# Shaping a minibinder against a DUF3168 domain-containing protein

The starting design is a 91-residue helical minibinder that lays its first helix across the strands and neighbouring loops of its target, a DUF3168 domain-containing protein.

Target sequence: MNNYFAVGLGLIEHLKAKQSEWGVKTVATVASISKINKNITPAIYVVNTANNPVDIAKHIDSRDMQQWTVIVAVSEQSSQTDTTALMQASGELISKVINHVQGFEVDDYHDPLQRTNTSGRPEYVSTFALYPFTFSTKFQP

Starting binder: PSPEERELQKQVDDAQREVNEIEFIILLVQFLLRATRGMLRNAGGRSRLKAHLREVEREGEKRERELKALRKEKKAELARLQAELAAVQAQ

Modelled complex:
């Protein structure tokens, strides 16, 4: 039985294994959309953002590429007390997330996740930031 | 600055923080809605999955509308407090 979202489900569990160590309050996917509230940072969201056939010139063993975006949501709420330390801690979390996701294998049927060149930019609102990081895998559907 | 001015400045700052937080939540909900719609396009003939994702989409759209209405309310409150502060500062 193929689960089209197996990578996303596995990635959520993979990230949750580090949640306490990283001090992350939420690891979630789109199913949490109605429950998002003001005390959500630091948070990690996992979303599927592309699904494309690849190897189209090959008429045998065609594969799909899936793109999974991991979003790190952080806040710099107390800029008056220690803005540098807050930025330092946020950058440390980002590095930990990227390194933990790179090369993750959900199963033998999916290539290890590889970070892609993303055109996604950080999004800022006041003391909040969203940092999207995109990874891809290839597999035979 | 008088005690009244300091209290109004604090209220303005608090109201601004509320507006900023709502705008961030709206941004995140909008991103998740785009992802949900993309997942719907890739669900194929999986009718139970599609029904679930359509419910997630409806809930997200409702949440977005609620947040936008709240943003409007809180922006109006911010504007009122800013006007009060300006009036006190002009005395």

Binder Phe24, Leu27, Leu28 and Phe31 cover a largely hydrophobic surface that includes target Tyr45, Val47, Ile71, Phe128 and Leu130. Binder Ile25 and Val29 meet the target loop around Ile36, while the second helix adds contacts along the edge. All structures and changes in binding here are computed predictions, not experimental observations. Each variant is made from, and compared with, the best design so far, the incumbent.

## Isoleucine in place of Phe24, tyrosine in place of Arg46

What happens with isoleucine at binder position 24 and tyrosine at 46? Predicted affinity decreases. Phe24 lay against target Phe128 and Leu130, and Arg46 against target Tyr4. The variant cannot be placed reliably, so neither mutation can be singled out.

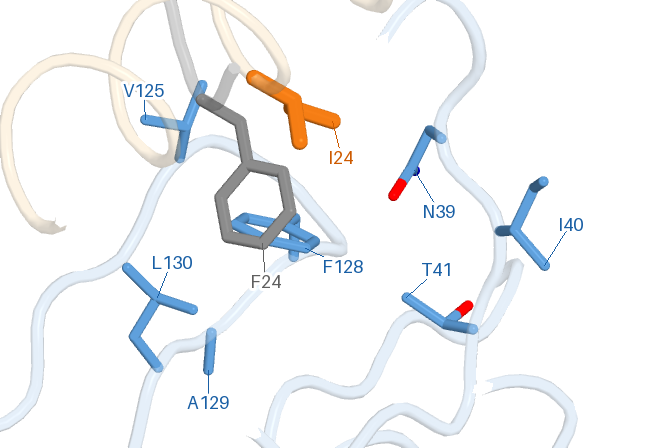
Isoleucine (orange) in place of Phe24 (gray), with target residues including Phe128 and Leu130 in blue. Throughout, dashed lines are the polar contacts of just the one model drawn; some don't hold up in repeat predictions, and the text doesn't count them.

## Serine in place of Lys50

Does shortening binder Lys50 to serine matter? The mutation is predicted to be neutral. Neither side chain keeps steady contact with the target from this spot on the second helix, which probably explains the indifference.

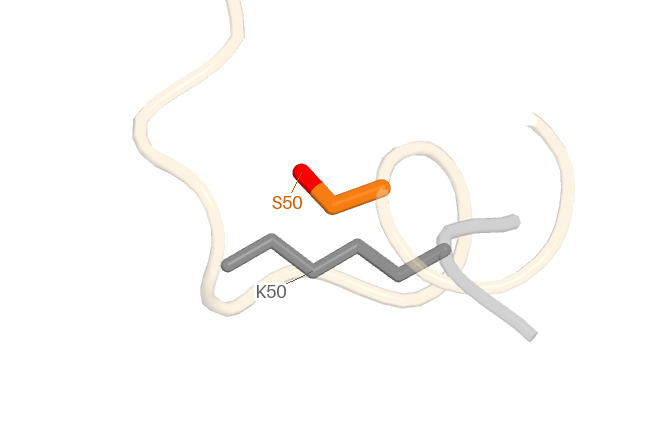
Serine in place of Lys50, with no target residue near enough to draw.

## Tryptophan in place of Arg46

How does the binder's loop take tryptophan in place of Arg46? The ranking is essentially unchanged. Tryptophan rests on target Tyr4 as arginine did, suggesting that this contact needs no positive charge.

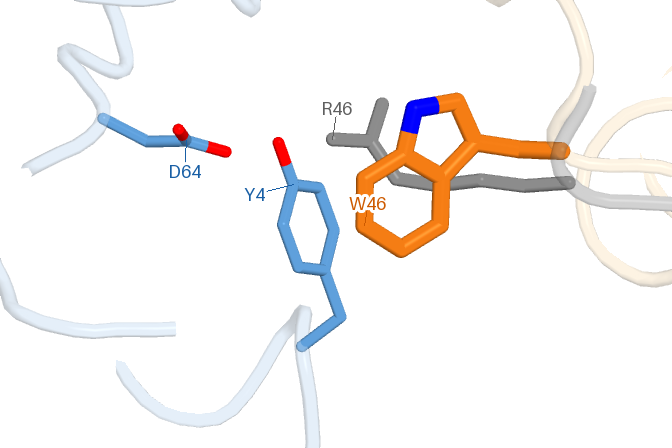
Tryptophan in place of Arg46 near target Tyr4 and Asp64, with the old binder overlaid on the new pose.

## Aspartate in place of Met39, lysine in place of Arg46

What if binder Met39 becomes aspartate and Arg46 becomes lysine? The pair is expected to hurt. Methionine touched target Phe5 and Asn48, and arginine target Tyr4, but the new arrangement is uncertain. A short, charged aspartate may be a poor substitute for methionine beside an aromatic ring, though it is not tested alone.

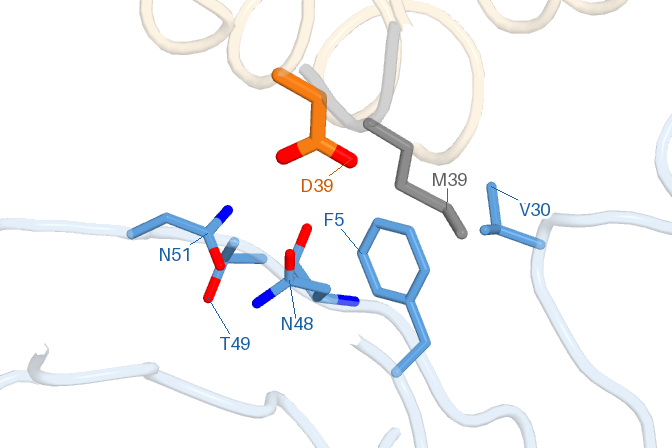
Aspartate in place of Met39, with target Phe5, Asn48 and Asn51.

## Methionine in place of Phe31, proline in place of Leu49

Where does a binder with methionine at 31 and proline at 49 rank? It ranks lower. Phe31 covered target Val47 and Ile71, and Leu49 met target Phe5. No dependable pose emerges, but proline lacks the backbone NH used in helical hydrogen bonds and could disturb the second helix.

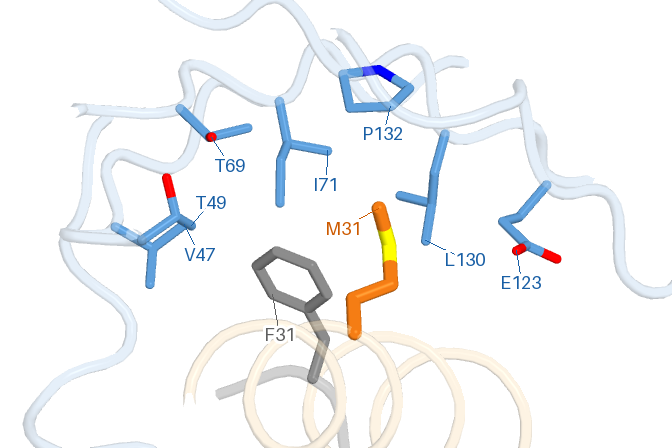
Methionine in place of Phe31, with target Val47, Thr69 and Ile71.

## Tyrosine in place of Leu28

What does tyrosine in place of binder Leu28 do? It is predicted to be deleterious. Leucine sat against target Ile36 and Tyr45, in the middle of the interface. A larger ring with a polar tip may fit badly there, although the new pose is too uncertain to show it.

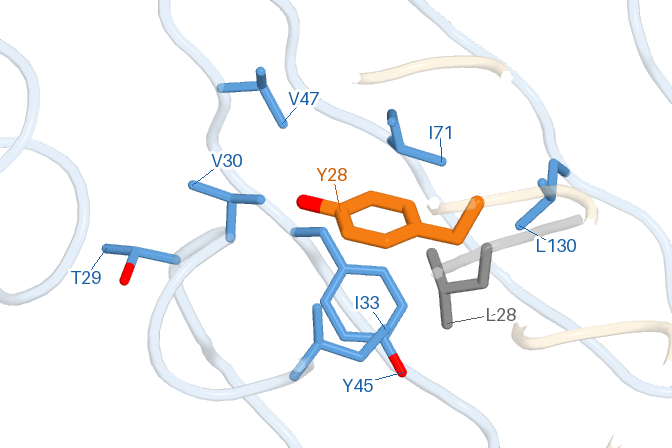
Tyrosine in place of Leu28, with target Val30, Ile33 and Tyr45.

## Lysine in place of Leu28

And lysine at the same position? Predicted affinity decreases sharply. Again there are no trustworthy new contacts, but burying a charge where leucine met target Ile36 and Tyr45 would be costly. Both results suggest a preference for a moderately sized, nonpolar side chain.

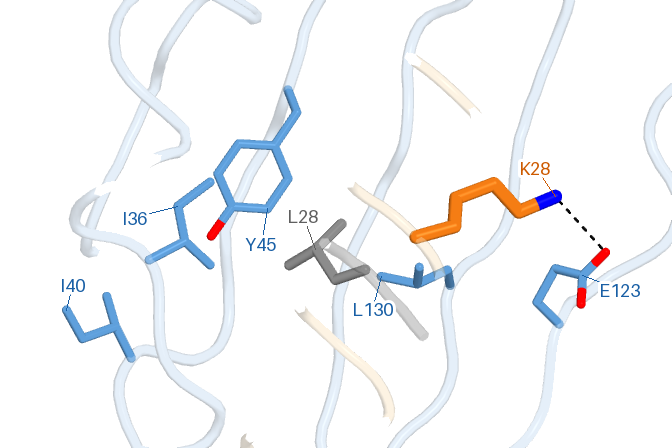
Lysine in place of Leu28, with target Ile36, Ile40 and Tyr45.

## Methionine in place of Phe31

How does methionine in place of binder Phe31 fare alone? It ranks about level with the incumbent. Methionine keeps the contact with target Ile71 and trades Val47 for Leu130, so a flexible hydrophobic chain seems able to replace the ring. This points to proline as the likelier problem in the earlier pair.

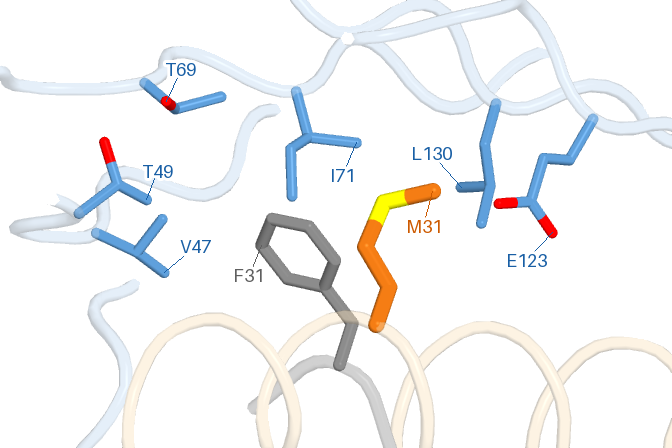
Methionine in place of Phe31, with target Val47, Ile71 and Leu130.

## Valine in place of Phe24

What follows from valine in place of binder Phe24? The variant ranks lower. The ring that met target Phe128 and Leu130 is gone, and the binder's placement becomes unclear. Valine, like the isoleucine tried earlier, branches next to the backbone, a shape that may suit this site poorly.

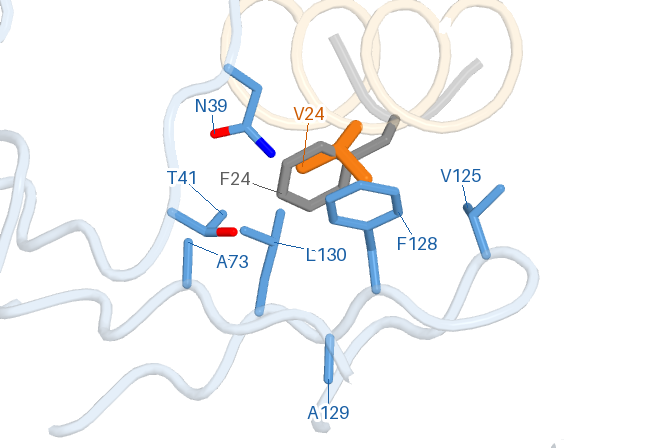
Valine in place of Phe24, with target Val125, Phe128 and Leu130.

## Lysine in place of Arg46

Does lysine in place of binder Arg46 matter by itself? Predicted affinity holds steady, though lysine only grazes target Tyr4, where arginine rested. Aspartate at 39 therefore looks responsible for the earlier pair's decline. The starting design is still the incumbent.

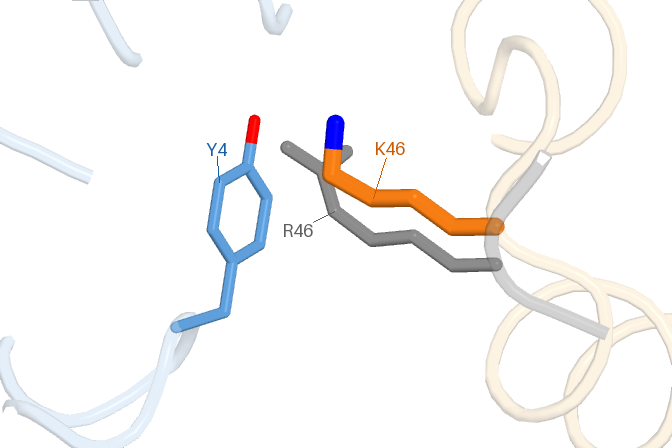
Lysine in place of Arg46 beside target Tyr4, with the old binder overlaid on the new pose.

## Leucine in place of Glu18

What about leucine in place of Glu18, on the binder's first helix? Predicted affinity increases greatly, and this variant becomes the incumbent. Glutamate had no steady partner, while leucine just brushes target Ile36. A nonpolar side chain plausibly suits that neighbour better, but so light a touch hardly explains the gain.

The whole pose also shifts. Binder Glu23 takes over from Asn20 in hydrogen bonding to target Ser126, binder Phe24 reaches target Tyr45, and binder Phe31 reaches target Thr69. Meanwhile binder Leu28 and Val29 leave target Ile36 and Ile33, respectively. The benefit may lie in this reseating.

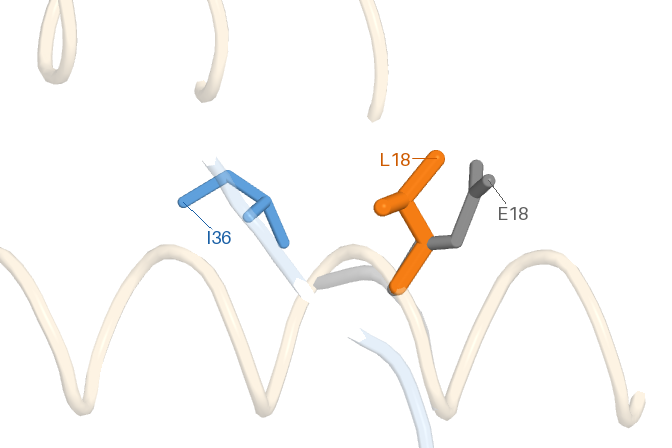
Leucine in place of Glu18 beside target Ile36, with the old binder overlaid on the new pose.

## Phenylalanine in place of Asn20

With Leu18 carried forward, what does phenylalanine in place of binder Asn20 bring? It is expected to hurt. The ring lies against target Ser126, as asparagine did, while binder Phe24 loses target Tyr45. A bulky hydrophobic group probably gains little beside a small polar residue and may unsettle nearby packing.

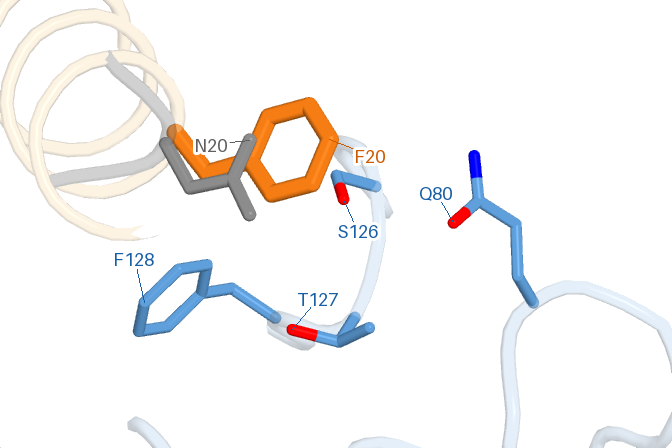
Phenylalanine in place of Asn20, with target Ser126, Thr127 and Phe128.

## Leucine in place of Ile22

What comes of exchanging binder Ile22 for its isomer, leucine? The variant ranks far lower. In the incumbent, isoleucine leans on target Ile36, whereas leucine finds no lasting contact. The pose moves: binder Glu23 loses its hydrogen bond to target Ser126, binder Phe24 leaves target Tyr45, and several contacts of the starting design return. Isoleucine's shape appears to help hold the newer seating.

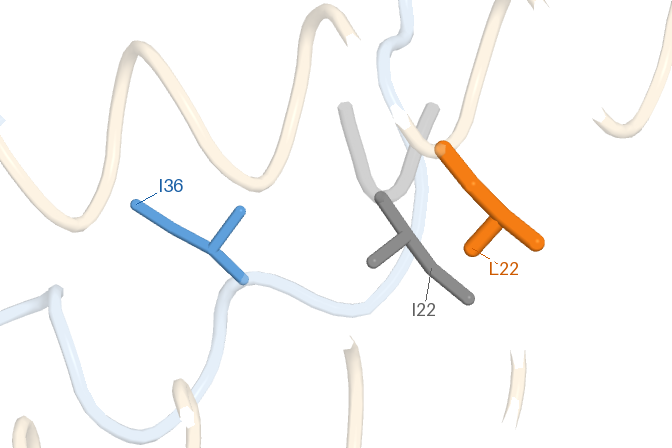
Leucine in place of Ile22, with target Ile36.

## Aspartate in place of Glu23, leucine in place of Phe24

How do aspartate at 23 and leucine at 24 affect the binder? Together they are predicted to be beneficial, and both enter the incumbent. Aspartate keeps the hydrogen bond to target Ser126 with a shorter chain. Leucine retains target Ile40, Val125, Phe128 and Leu130 while giving up Tyr45 and Ala73, and binder Ile25 gains target Ile40.

Neither mutation can claim the credit alone, but position 24 evidently need not be aromatic. Leucine branches farther from the backbone than valine or isoleucine, which may matter, though those were tried before the pose shifted.

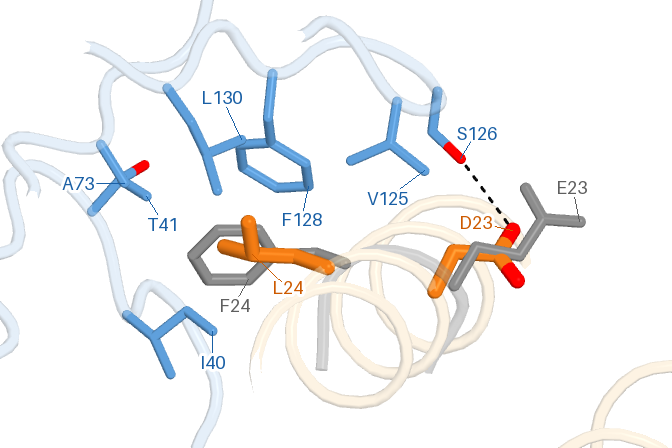
Leucine in place of Phe24 and aspartate in place of Glu23, with target Ile40, Ser126, Phe128 and Leu130.

## Glycine in place of Glu21, glutamate in place of Leu49

What if binder Glu21 becomes glycine and Leu49 becomes glutamate? Predicted affinity decreases. Glu21 lay along target Lys38, Ile40 and Phe128 and hydrogen bonded to the backbone of Asn39, whereas glycine only skims this region. Leu49 rested on target Asn51, but glutamate scarcely reaches it or Tyr4.

Binder Ile25 also loses target Ile40, and binder Arg46 loses target Pro53 and a hydrogen bond to the backbone of Asn51. With contacts thinning at both sites, either mutation could be responsible.

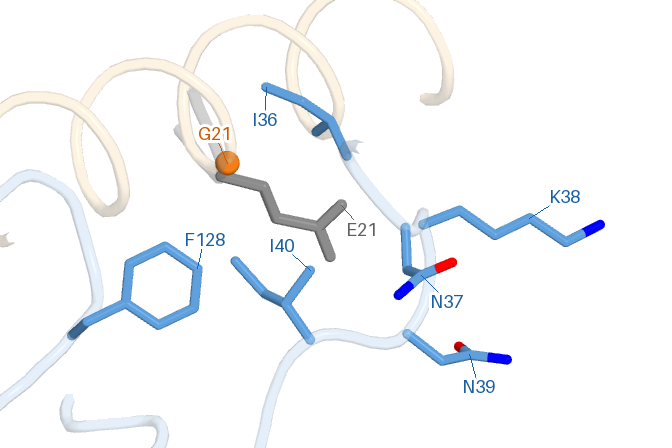
Glycine in place of Glu21, with target Lys38, Asn39, Ile40 and Phe128.

## Histidine in place of Arg17, tryptophan in place of Leu24

Where do histidine at 17 and tryptophan at 24 leave the binder? The pair is predicted to be strongly deleterious. Arg17 only brushed target Asn39, while Leu24 nestled among target Ile40, Val125, Phe128 and Leu130. Tryptophan may overfill that site, but with paired mutations and no reliable pose, this remains an inference.

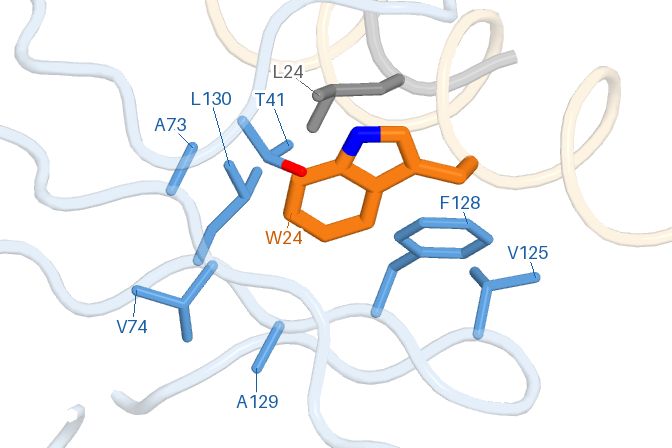
Tryptophan in place of Leu24, with target Ala73, Val125, Phe128 and Leu130.

## Serine in place of Glu21, tyrosine in place of Leu27

What results from serine at binder position 21 and tyrosine at 27? The variant ranks higher and becomes the incumbent. Serine stays against target Ile40 and hydrogen bonds to the backbone of Asn37 and Lys38, replacing glutamate's bond to Asn39. Tyrosine keeps leucine's contacts with target Val125 and Leu130 and adds Glu123.

Binder Asp14 and Arg17 now meet target Lys38, binder Leu24 leaves target Val125, and the hydrogen bond to target Ser126 passes from binder Asp23 back to Asn20. Serine may let the loop settle closer while offering the hydroxyl that glycine lacks, and tyrosine may suit a partly polar edge, but their contributions cannot be separated.

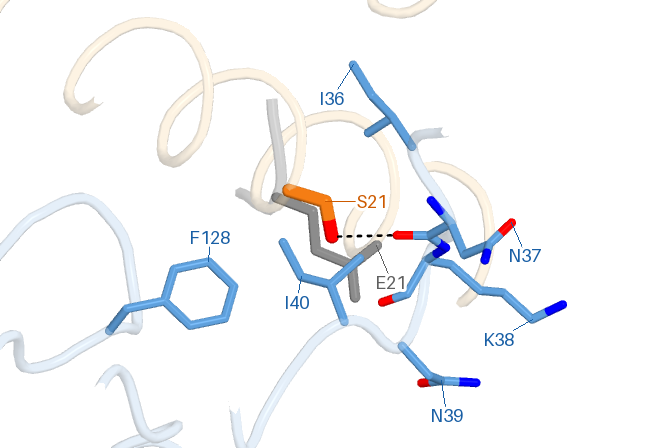
Serine in place of Glu21, with target Asn37, Lys38, Asn39 and Ile40.

## The resulting design and the target's preferences

This last incumbent is the best design overall and ranks far above the start. It carries leucine in place of Glu18, serine in place of Glu21, aspartate in place of Glu23, leucine in place of Phe24 and tyrosine in place of Leu27, and its interface is predicted with confidence.

Final binder: PSPEERELQKQVDDAQRLVNSIDLIIYLVQFLLRATRGMLRNAGGRSRLKAHLREVEREGEKRERELKALRKEKKAELARLQAELAAVQAQ

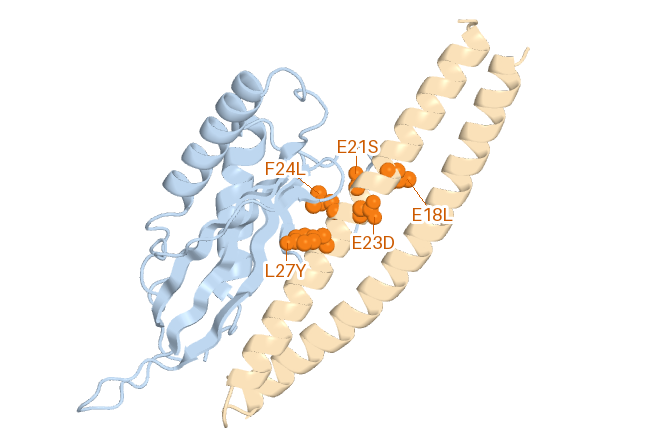
The final complex, with the target in pale blue, the binder in pale orange and side chains that differ from the start as orange spheres.

The predictions favor a helix whose hydrophobic face covers the target's strands through binder positions 24, 27, 28 and 31. Leucine or phenylalanine suits 24, against target Phe128 and Leu130, and leucine suits 28, against target Tyr45. Position 27 accommodates tyrosine, and 31 accepts phenylalanine or methionine. Beside target Ile36, the favored binder residues are Leu18 and, with little apparent latitude in shape, Ile22. Polar side chains at binder 20, 21 and 23 can supply hydrogen bonds to target Ser126 and the loop backbone around Lys38, while binder 46 and 50 appear tolerant, at least in the starting pose.

The predictions argue against lysine or tyrosine at binder position 28, valine at 24, phenylalanine at 20 and leucine at 22. On the weaker evidence of paired mutations, they also discourage isoleucine or tryptophan at 24, glycine at 21, aspartate at 39, and proline or glutamate at 49.